Questions on a helical binder for an S9 family peptidase

How does a small helical protein hold a surface where oily residues sit right beside charged ones? The oily part calls for nonpolar side chains that shed water, while the charged part calls for partners of opposite charge, and a side chain that suits one can spoil the other. The target here is an S9 family peptidase from Phytoactinopolyspora, possibly a single domain of it, and the binder is a minibinder of 79 residues. Every structure and every verdict below is computed from predicted interfaces; nothing has been measured, so whether any of these designs really binds is unknown.

Target sequence: MPVLPPGLFRRWVHMQEEDTEDIRVYRPAEYPLPPARSRDGIEFRPDGTFVRWALGPVDAPVASDEQTWSGDSEDTLRLLGPDGGTDAVLRIADLTDDVLRLRPIQG
Starting binder sequence: DLAFGYRVFRRFRREFRRDARRVFRRNRDPARKRQLLPVIFAHLAHETERLRPHMSEEEFQLVLRLLKEELERQLRKVQ

Predicted structure:
Amino acid sequence: MPVLPPGLFRRWVHMQEEDTEDIRVYRPAEYPLPPARSRDGIEFRPDGTFVRWALGPVDAPVASDEQTWSGDSEDTLRLLGPDGGTDAVLRIADLTDDVLRLRPIQG
Amino acid sequence: DLAFGYRVFRRFRREFRRDARRVFRRNRDPARKRQLLPVIFAHLAHETERLRPHMSEEEFQLVLRLLKEELERQLRKVQ
Repeated sequence: MPVLPPGLFRRWVHMQEEDTEDIRVYRPAEYPLPPARSRDGIEFRPDGTFVRWALGPVDAPVASDEQTWSGDSEDTLRLLGPDGGTDAVLRIADLTDDVLRLRPIQG
Repeated sequence: DLAFGYRVFRRFRREFRRDARRVFRRNRDPARKRQLLPVIFAHLAHETERLRPHMSEEEFQLVLRLLKEELERQLRKVQ
């Protein structure tokens, strides 16, 4: 069974300023980010749950969505819809202690 | 003295058991459960590595060994 990198399993804040056409850039929730009225984020949980959340004006996370993730390989995972079908495919283009770069693939 | 290592283990065992209960509650497929329980272990092993500067080598290996034993215990419950 492919094993996703364990550093993936933490809260990530979208750093939209660093996005490219093909890459979404995320920083750890603890990372010093420029002030913003709100930022969205994601979390992959080891229990198989993928969570989307928003950071409000007082920096309180509000979870808005849950999906199931499934690992296809050490750098590729799928987000599953309520019927078990694939809603999105994500490639981990880069993962360090300070950055997660995701490449959405046709979804 | 291994006191800190046992304290780290007890905390991470609690987290492991919490996450494992969620795996068992949310997934009916035994194959999926067998996929996810090692993910919990790998996550907690990674968290143990982050604490390595605060542990002796003996404490570090103790925590990993005990967490692996917990993984084995959880895997024996899969049907």

On the target, P6, F9, P46 and W69 form the oily part, with the acids D47 and E66 close by. Two binder helices cover this site. In helix 1, R22 and V23 lie against D47, and R26 pairs with E66 and hydrogen-bonds to T49. In helix 2, L36, V39 and I40 cover the oily part, H43 and H46 extend it toward P6 and G7, and R32 hydrogen-bonds to the backbone of W69. Each mutant below is compared with the best design so far, which at first is the starting design.

Do the substitutions Q35->E and I40->V together make this binder a better binder? No, a worse one, by prediction. Both residues are in helix 2, where Q35 rests on the target's M1 and I40 on its P46. The mutant has no reliably modelled placement, so its new contacts can't be read. Valine is smaller than isoleucine and may cover P46 less well, but this pair alone can't say which change matters. The starting design stays the best.

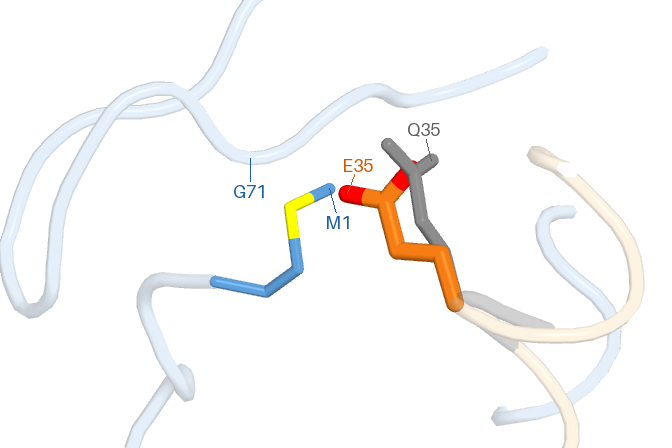
Q35->E beside the target's M1 and G71, with the variant laid onto the earlier design's pose; the old side chain is gray, the new one orange and the target blue. Throughout, dashed lines are the polar contacts of just the one model drawn; the text follows the consensus of the predictions, so the two can differ.

Give a verdict on A42->V with H43->F: tighter, looser or the same binding? Looser, the model predicts. In helix 2 of the binder, A42 only grazes the target's P6, while H43 lies against F9 and P46. The mutant's pose is too uncertain to show what replaces these contacts. The added bulk at both positions may be hard to fit, though the two effects can't be separated. The best design is unchanged.

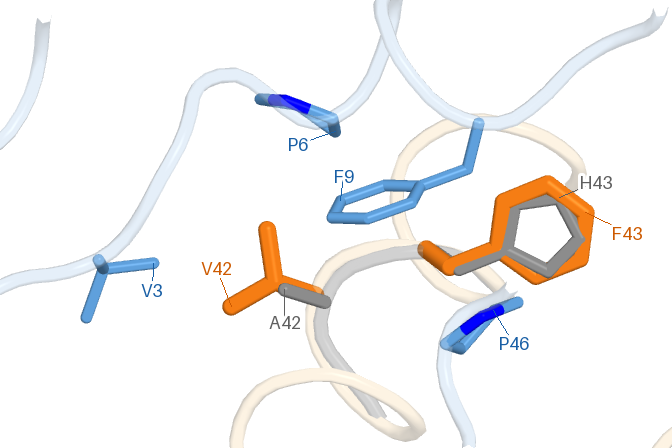
H43->F and A42->V near the target's V3, P6, F9 and P46.

Is the Q35->E mutant, with no other change, worth synthesizing if the goal is a tighter predicted hold on the target? Probably not; predicted binding looks about the same. Q35 touches the target's M1, and E35 loses steady contact with the target. Elsewhere, the binder's R22 now forms a salt bridge with the target's D47, while the binder's D19 comes near that same acid, an unfavorable pairing of like charges. These shifts may roughly cancel. Since this substitution alone is close to neutral, I40->V becomes the likelier burden in the earlier pair. The starting design is kept.

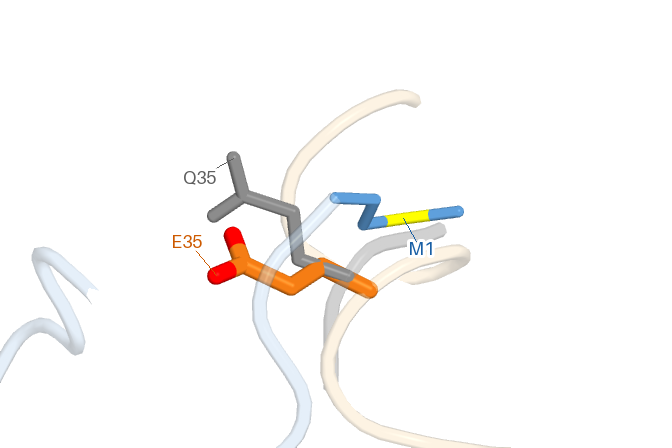
Q35->E beside the target's M1.

Does the mutant carrying D19->E and R32->H retain less affinity for the target than the best design so far? Yes, it is predicted to retain less. D19, in helix 1, is at the fringe of the target's P46 and D47; R32, in helix 2, hydrogen-bonds to the backbone of W69. No trustworthy pose emerges for the mutant. Histidine is shorter than arginine and may not reach as well, but D19->E could also contribute. Neither substitution is carried forward.

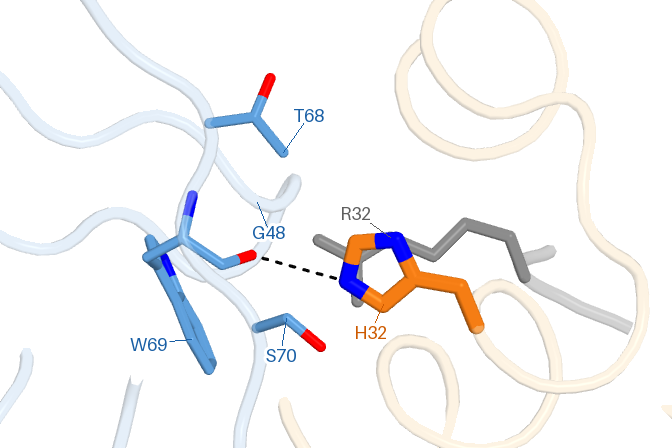
R32->H near the target's G48, T68, W69 and S70.

Does R32->M strengthen how the binder holds onto the target? No, binding is predicted to get weaker. This time the arginine that hydrogen-bonds to the backbone of the target's W69 is changed alone. The model can't place the mutant with confidence, but methionine lacks both arginine's charge and its capacity for hydrogen bonds, which probably accounts for the loss. R32 stays.

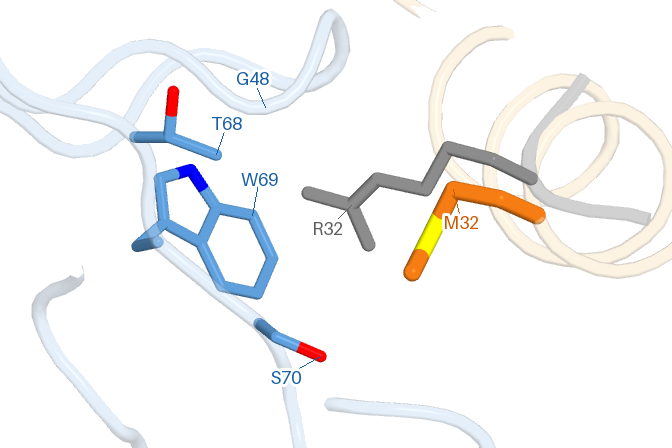
R32->M near the target's G48, T68, W69 and S70.

Will the target be bound less tightly after L36->M? Yes, less tightly, according to the prediction. L36 sits in the middle of the helix 2 contact, against the target's D47, G48 and W69. The mutant's interface is not clearly resolved. Both side chains are nonpolar, so a change in polarity is not the explanation; the difference in shape may be. Leucine remains in the best design.

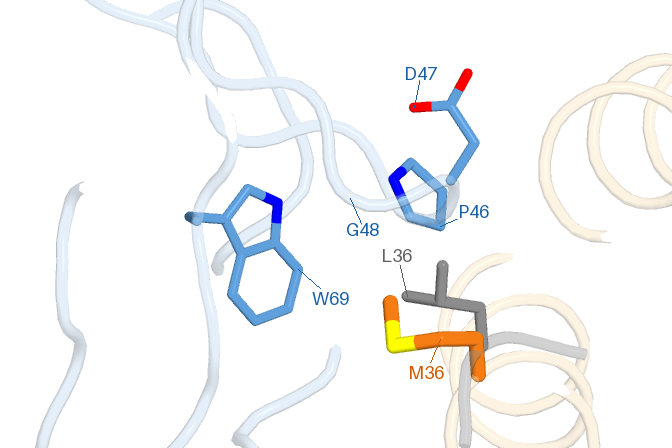
L36->M near the target's P46, D47, G48 and W69.

Do A42->W and H43->Y make this binder a better binder? No, the pair is predicted to make a worse one. A42 is the small residue at the edge of the target's P6, and H43 covers F9 and P46. Again the modelled pose is unreliable. Tryptophan is far larger than alanine and may crowd the site, but tyrosine arrives at the same time, so the blame can't be assigned. Both original residues are kept.

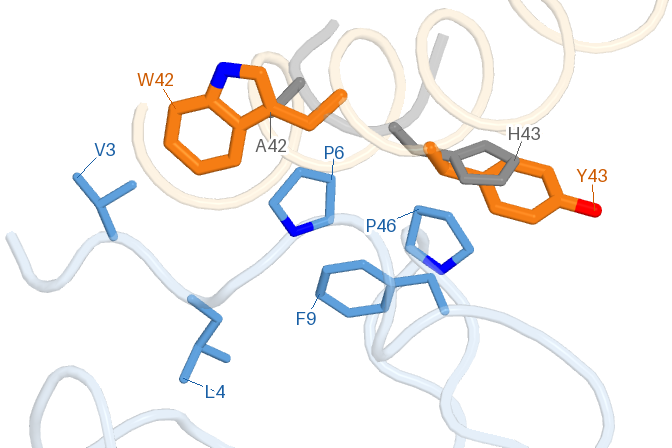
H43->Y and A42->W near the target's V3, L4, P6, F9 and P46.

Give a verdict on A42->K: tighter, looser or the same? Looser, by prediction. Here position 42 changes alone, and the alanine that lightly meets the target's P6 becomes long and charged. The new contacts can't be read from an uncertain pose. A likely reason is that a bulky, charged side chain suits a nonpolar proline poorly. The alanine stays.

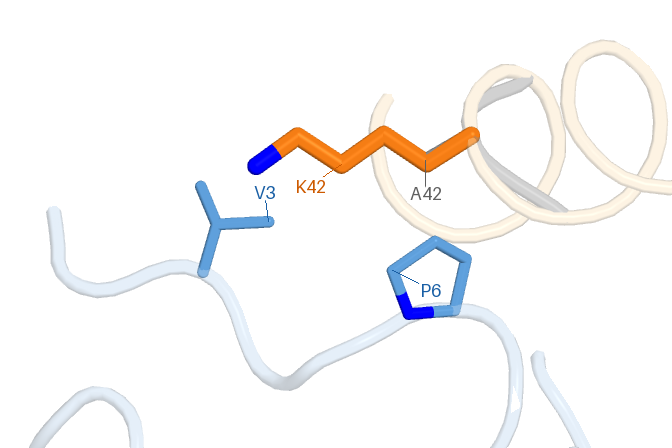
A42->K near the target's V3 and P6, with the variant laid onto the earlier design's pose.

Is the R22->Y mutant worth synthesizing if the goal is a tighter predicted hold? No, it probably binds worse. R22 is in helix 1, against the target's D47. The model gives no dependable view of what Y22 does instead. Tyrosine gives up the positive charge that suits an acidic neighbor, which may explain the loss. The best design keeps R22.

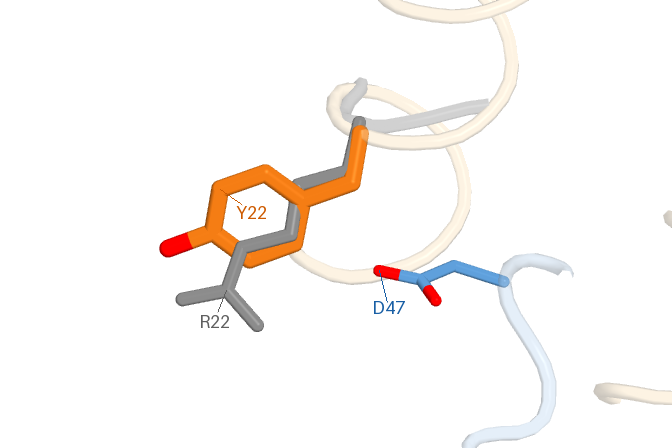
R22->Y near the target's D47, with the variant laid onto the earlier design's pose.

Does the V23->P mutant retain less affinity than the best design so far? Yes, it is expected to retain less. V23 also lies against the target's D47, next to R22 in helix 1. The mutant's placement is unclear, but proline fits poorly within a helix, so the substitution may disturb the binder's own fold as well as this contact. V23 is kept.

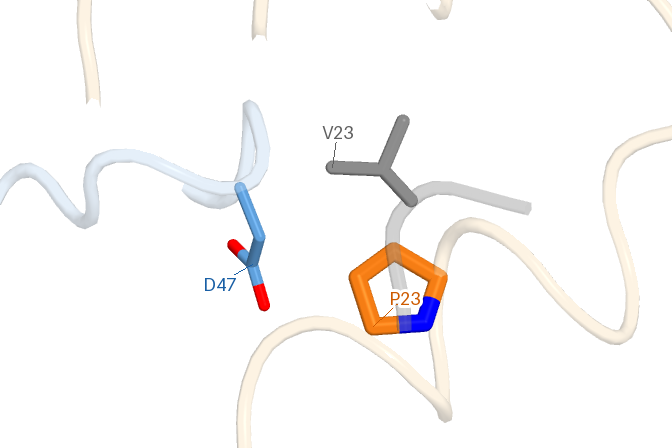
V23->P near the target's D47, with the variant laid onto the earlier design's pose.

Does E49->R strengthen how the binder holds onto the target? Yes, it is predicted to strengthen binding. Position 49 is in helix 2, and neither the old glutamate nor the new arginine makes steady contact with the target. The contacts therefore don't explain the gain. Reversing the charge might help at longer range, since the target has acids around the site, but that is only a guess. R49 is carried forward in the new best design.

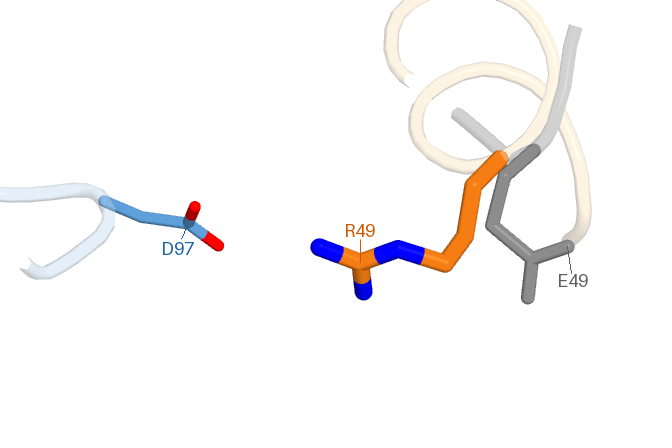
E49->R, drawn with the target's D97.

Will the target be bound less tightly after Q35->E and H46->Y? No, more tightly, the model predicts. Both positions are in helix 2. In the best design so far, Q35 has no steady contact, and E35 now rests on the target's M1. H46 already covers P6 and G7; Y46 keeps both and adds a hydrogen bond to D97. Tyrosine can pair an aromatic surface with a polar group, which fits this mixed spot. Q35->E alone was about neutral in the starting design, so H46->Y may bring most of the gain, though it was not tested by itself. Both substitutions are carried forward.

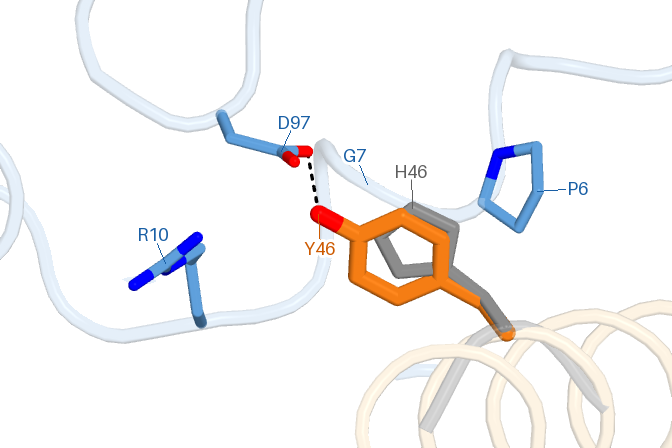
H46->Y near the target's P6, G7, R10 and D97.

Does H43->I make this binder a better binder? Yes, a better one, by prediction. H43 covers the target's F9 and P46 and hydrogen-bonds to the backbone of F9. I43 gives up that bond but covers P6 as well as F9 and P46. Around it, the binder's N27 gains a hydrogen bond to the backbone of D47, and R26 exchanges its hydrogen bond to T49 for packing against D47 and T49, while V39 loses touch with W69. The likely reason for the gain is that a fully nonpolar side chain suits this oily patch. I43 joins the best design.

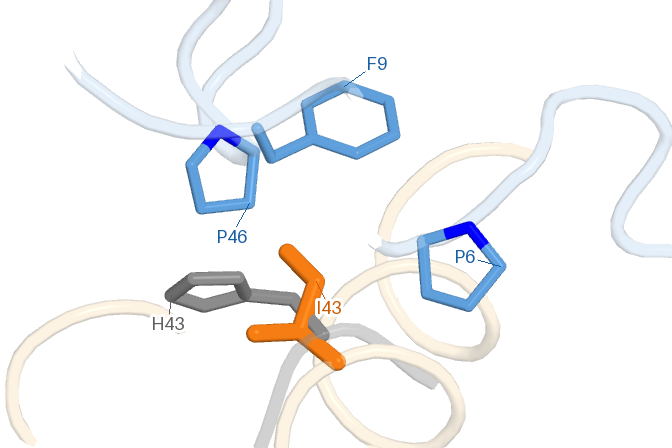
H43->I near the target's P6, F9 and P46.

Give a verdict on R32->H with R50->K: tighter, looser or the same? Far looser, by prediction. In the best design so far, R32 hydrogen-bonds to the backbone of the target's G48 and W69, and R50 forms a salt bridge with D97 despite having R10 nearby. H32 keeps only the W69 bond and touches S70, while K50 has no steady contact. The binder's E35 gains contacts with S70 and G71, yet these don't make up the difference. Losing the salt bridge and a hydrogen bond may both matter, and the pair can't divide the blame. Both arginines stay.

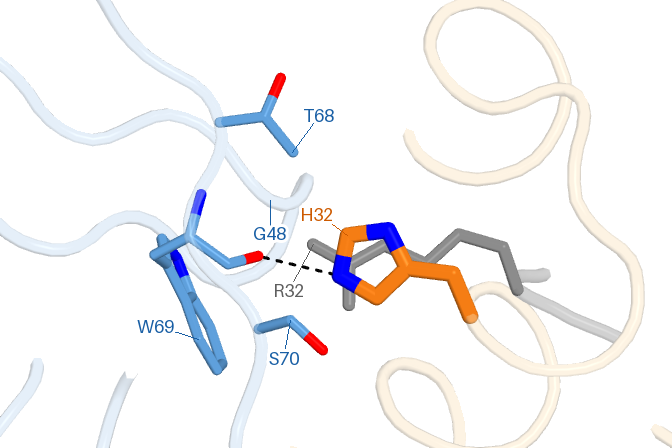
R32->H near the target's G48, T68, W69 and S70.

Is the mutant with I43->Y and H54->Y worth synthesizing if the goal is a tighter predicted hold? No, it probably binds far worse. Y43 still meets the target's F9 and P46 but loses P6, and position 54, also in helix 2, has no steady contact before or after. The binder's R26 loses its salt bridge with D47, although it regains a hydrogen bond to T49, and V39 again reaches W69. Tyrosine's polar group may suit the oily patch less well than isoleucine, but H54->Y can't be ruled out as a contributor. I43 and H54 are kept.

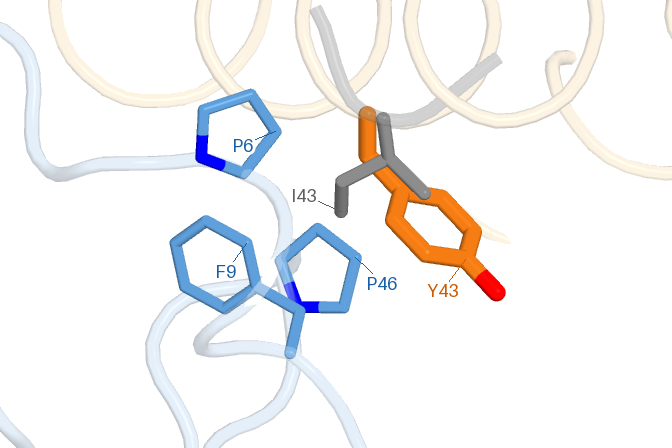
I43->Y near the target's P6, F9 and P46.

Does the D19->L mutant retain less affinity than the best design so far? No, it is predicted to retain about the same. D19, in helix 1, lies against the target's P46, and so does L19. With the same neighbor touched before and after, little seems to depend on the charge here. The best design keeps D19.

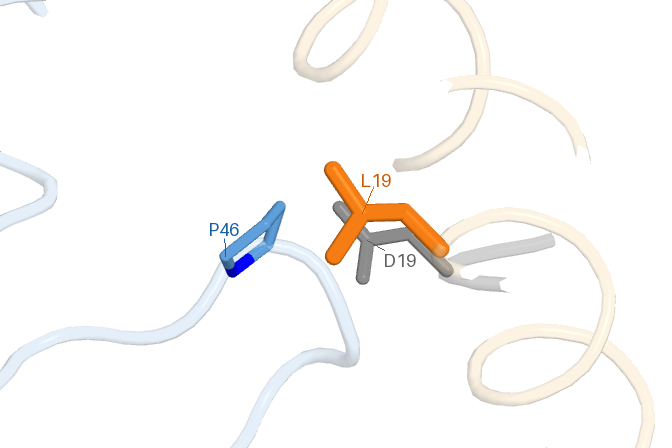
D19->L near the target's P46.

Does Y6->R strengthen how the binder holds onto the target? No, predicted binding stays roughly where it was. Position 6 is in helix 1, and neither side chain has steady contact with the target, which fits the lack of change. Y6 is kept.

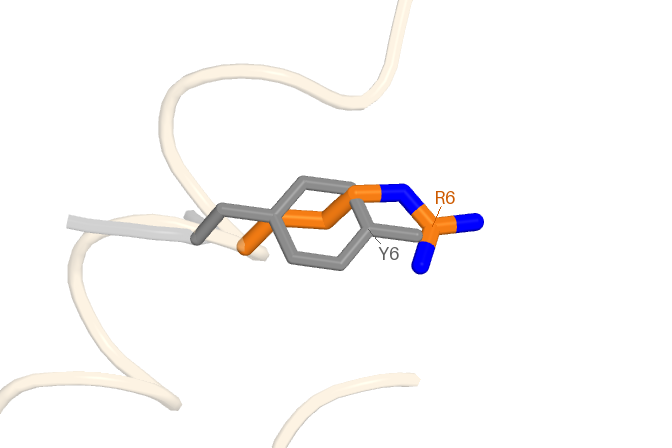
Y6->R, with no target residue close enough to be drawn.

Will the target be bound less tightly after F24->R? No, about equally tightly, by prediction. F24 is in helix 1, between the contact residues V23 and R26, yet it has no steady contact with the target itself, and neither does R24. Even a change from oily to charged makes little difference here. F24 stays.

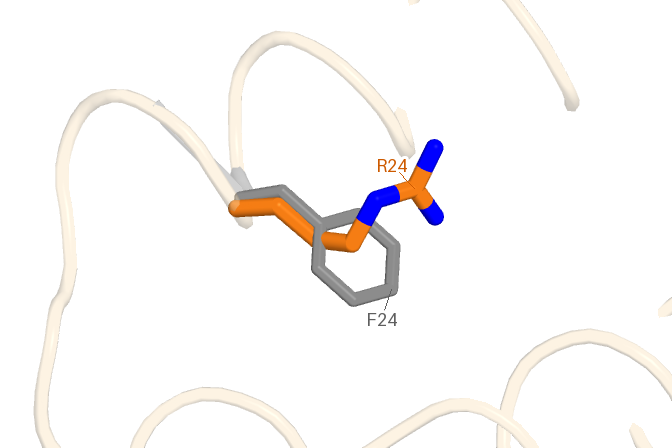
F24->R, with no target residue close enough to be drawn.

The best design overall is therefore the one that carries Q35->E, H43->I, H46->Y and E49->R. It is predicted to bind far better than the starting design, and its modelled interface is a confident one.

Final binder sequence: DLAFGYRVFRRFRREFRRDARRVFRRNRDPARKRELLPVIFAILAYETRRLRPHMSEEEFQLVLRLLKEELERQLRKVQ

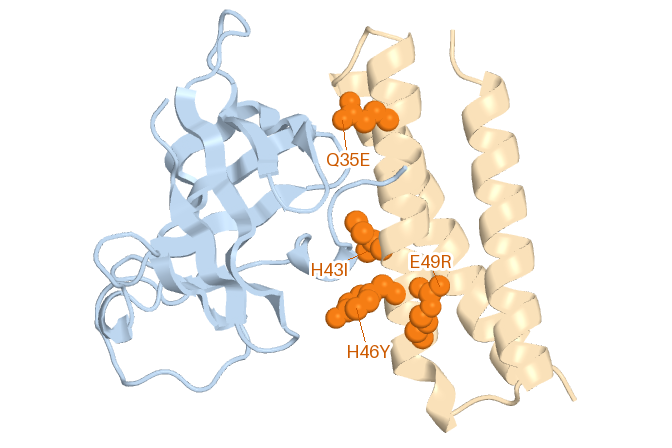
The whole final complex, with the target pale blue, the binder pale orange and the side chains that differ from the start shown as orange spheres.

What does this target want from a binder? For its oily patch, the predictions favor nonpolar side chains from helix 2: L36 against D47, G48 and W69, with V39, I40 and I43 over P6, F9, P46 and their surroundings. Leucine is preferred to methionine at 36. Isoleucine is preferred to histidine at 43, while the aromatic residues tried there came only with other substitutions, so the case against them is less certain. Position 42 seems to want a small residue: lysine alone is unfavorable, and valine and tryptophan fare badly in pairs.

Around that patch, the predictions favor arginines that answer the target's acids and backbone: R22 and R26 near D47 and E66, R32 at the backbone of G48 and W69, and R50 at D97. Replacing R22 with tyrosine or R32 with methionine looks harmful; R26 was never varied, and R50 was changed only together with R32. Tyrosine at 46 looks useful for reaching P6, G7 and D97 together, and arginine at 49 is predicted to help for reasons the contacts don't show. Glutamate at 35 is acceptable, with little effect of its own in the starting design. Proline at 23, inside helix 1, is best avoided, while the single substitutions tried at 6, 19 and 24 change little.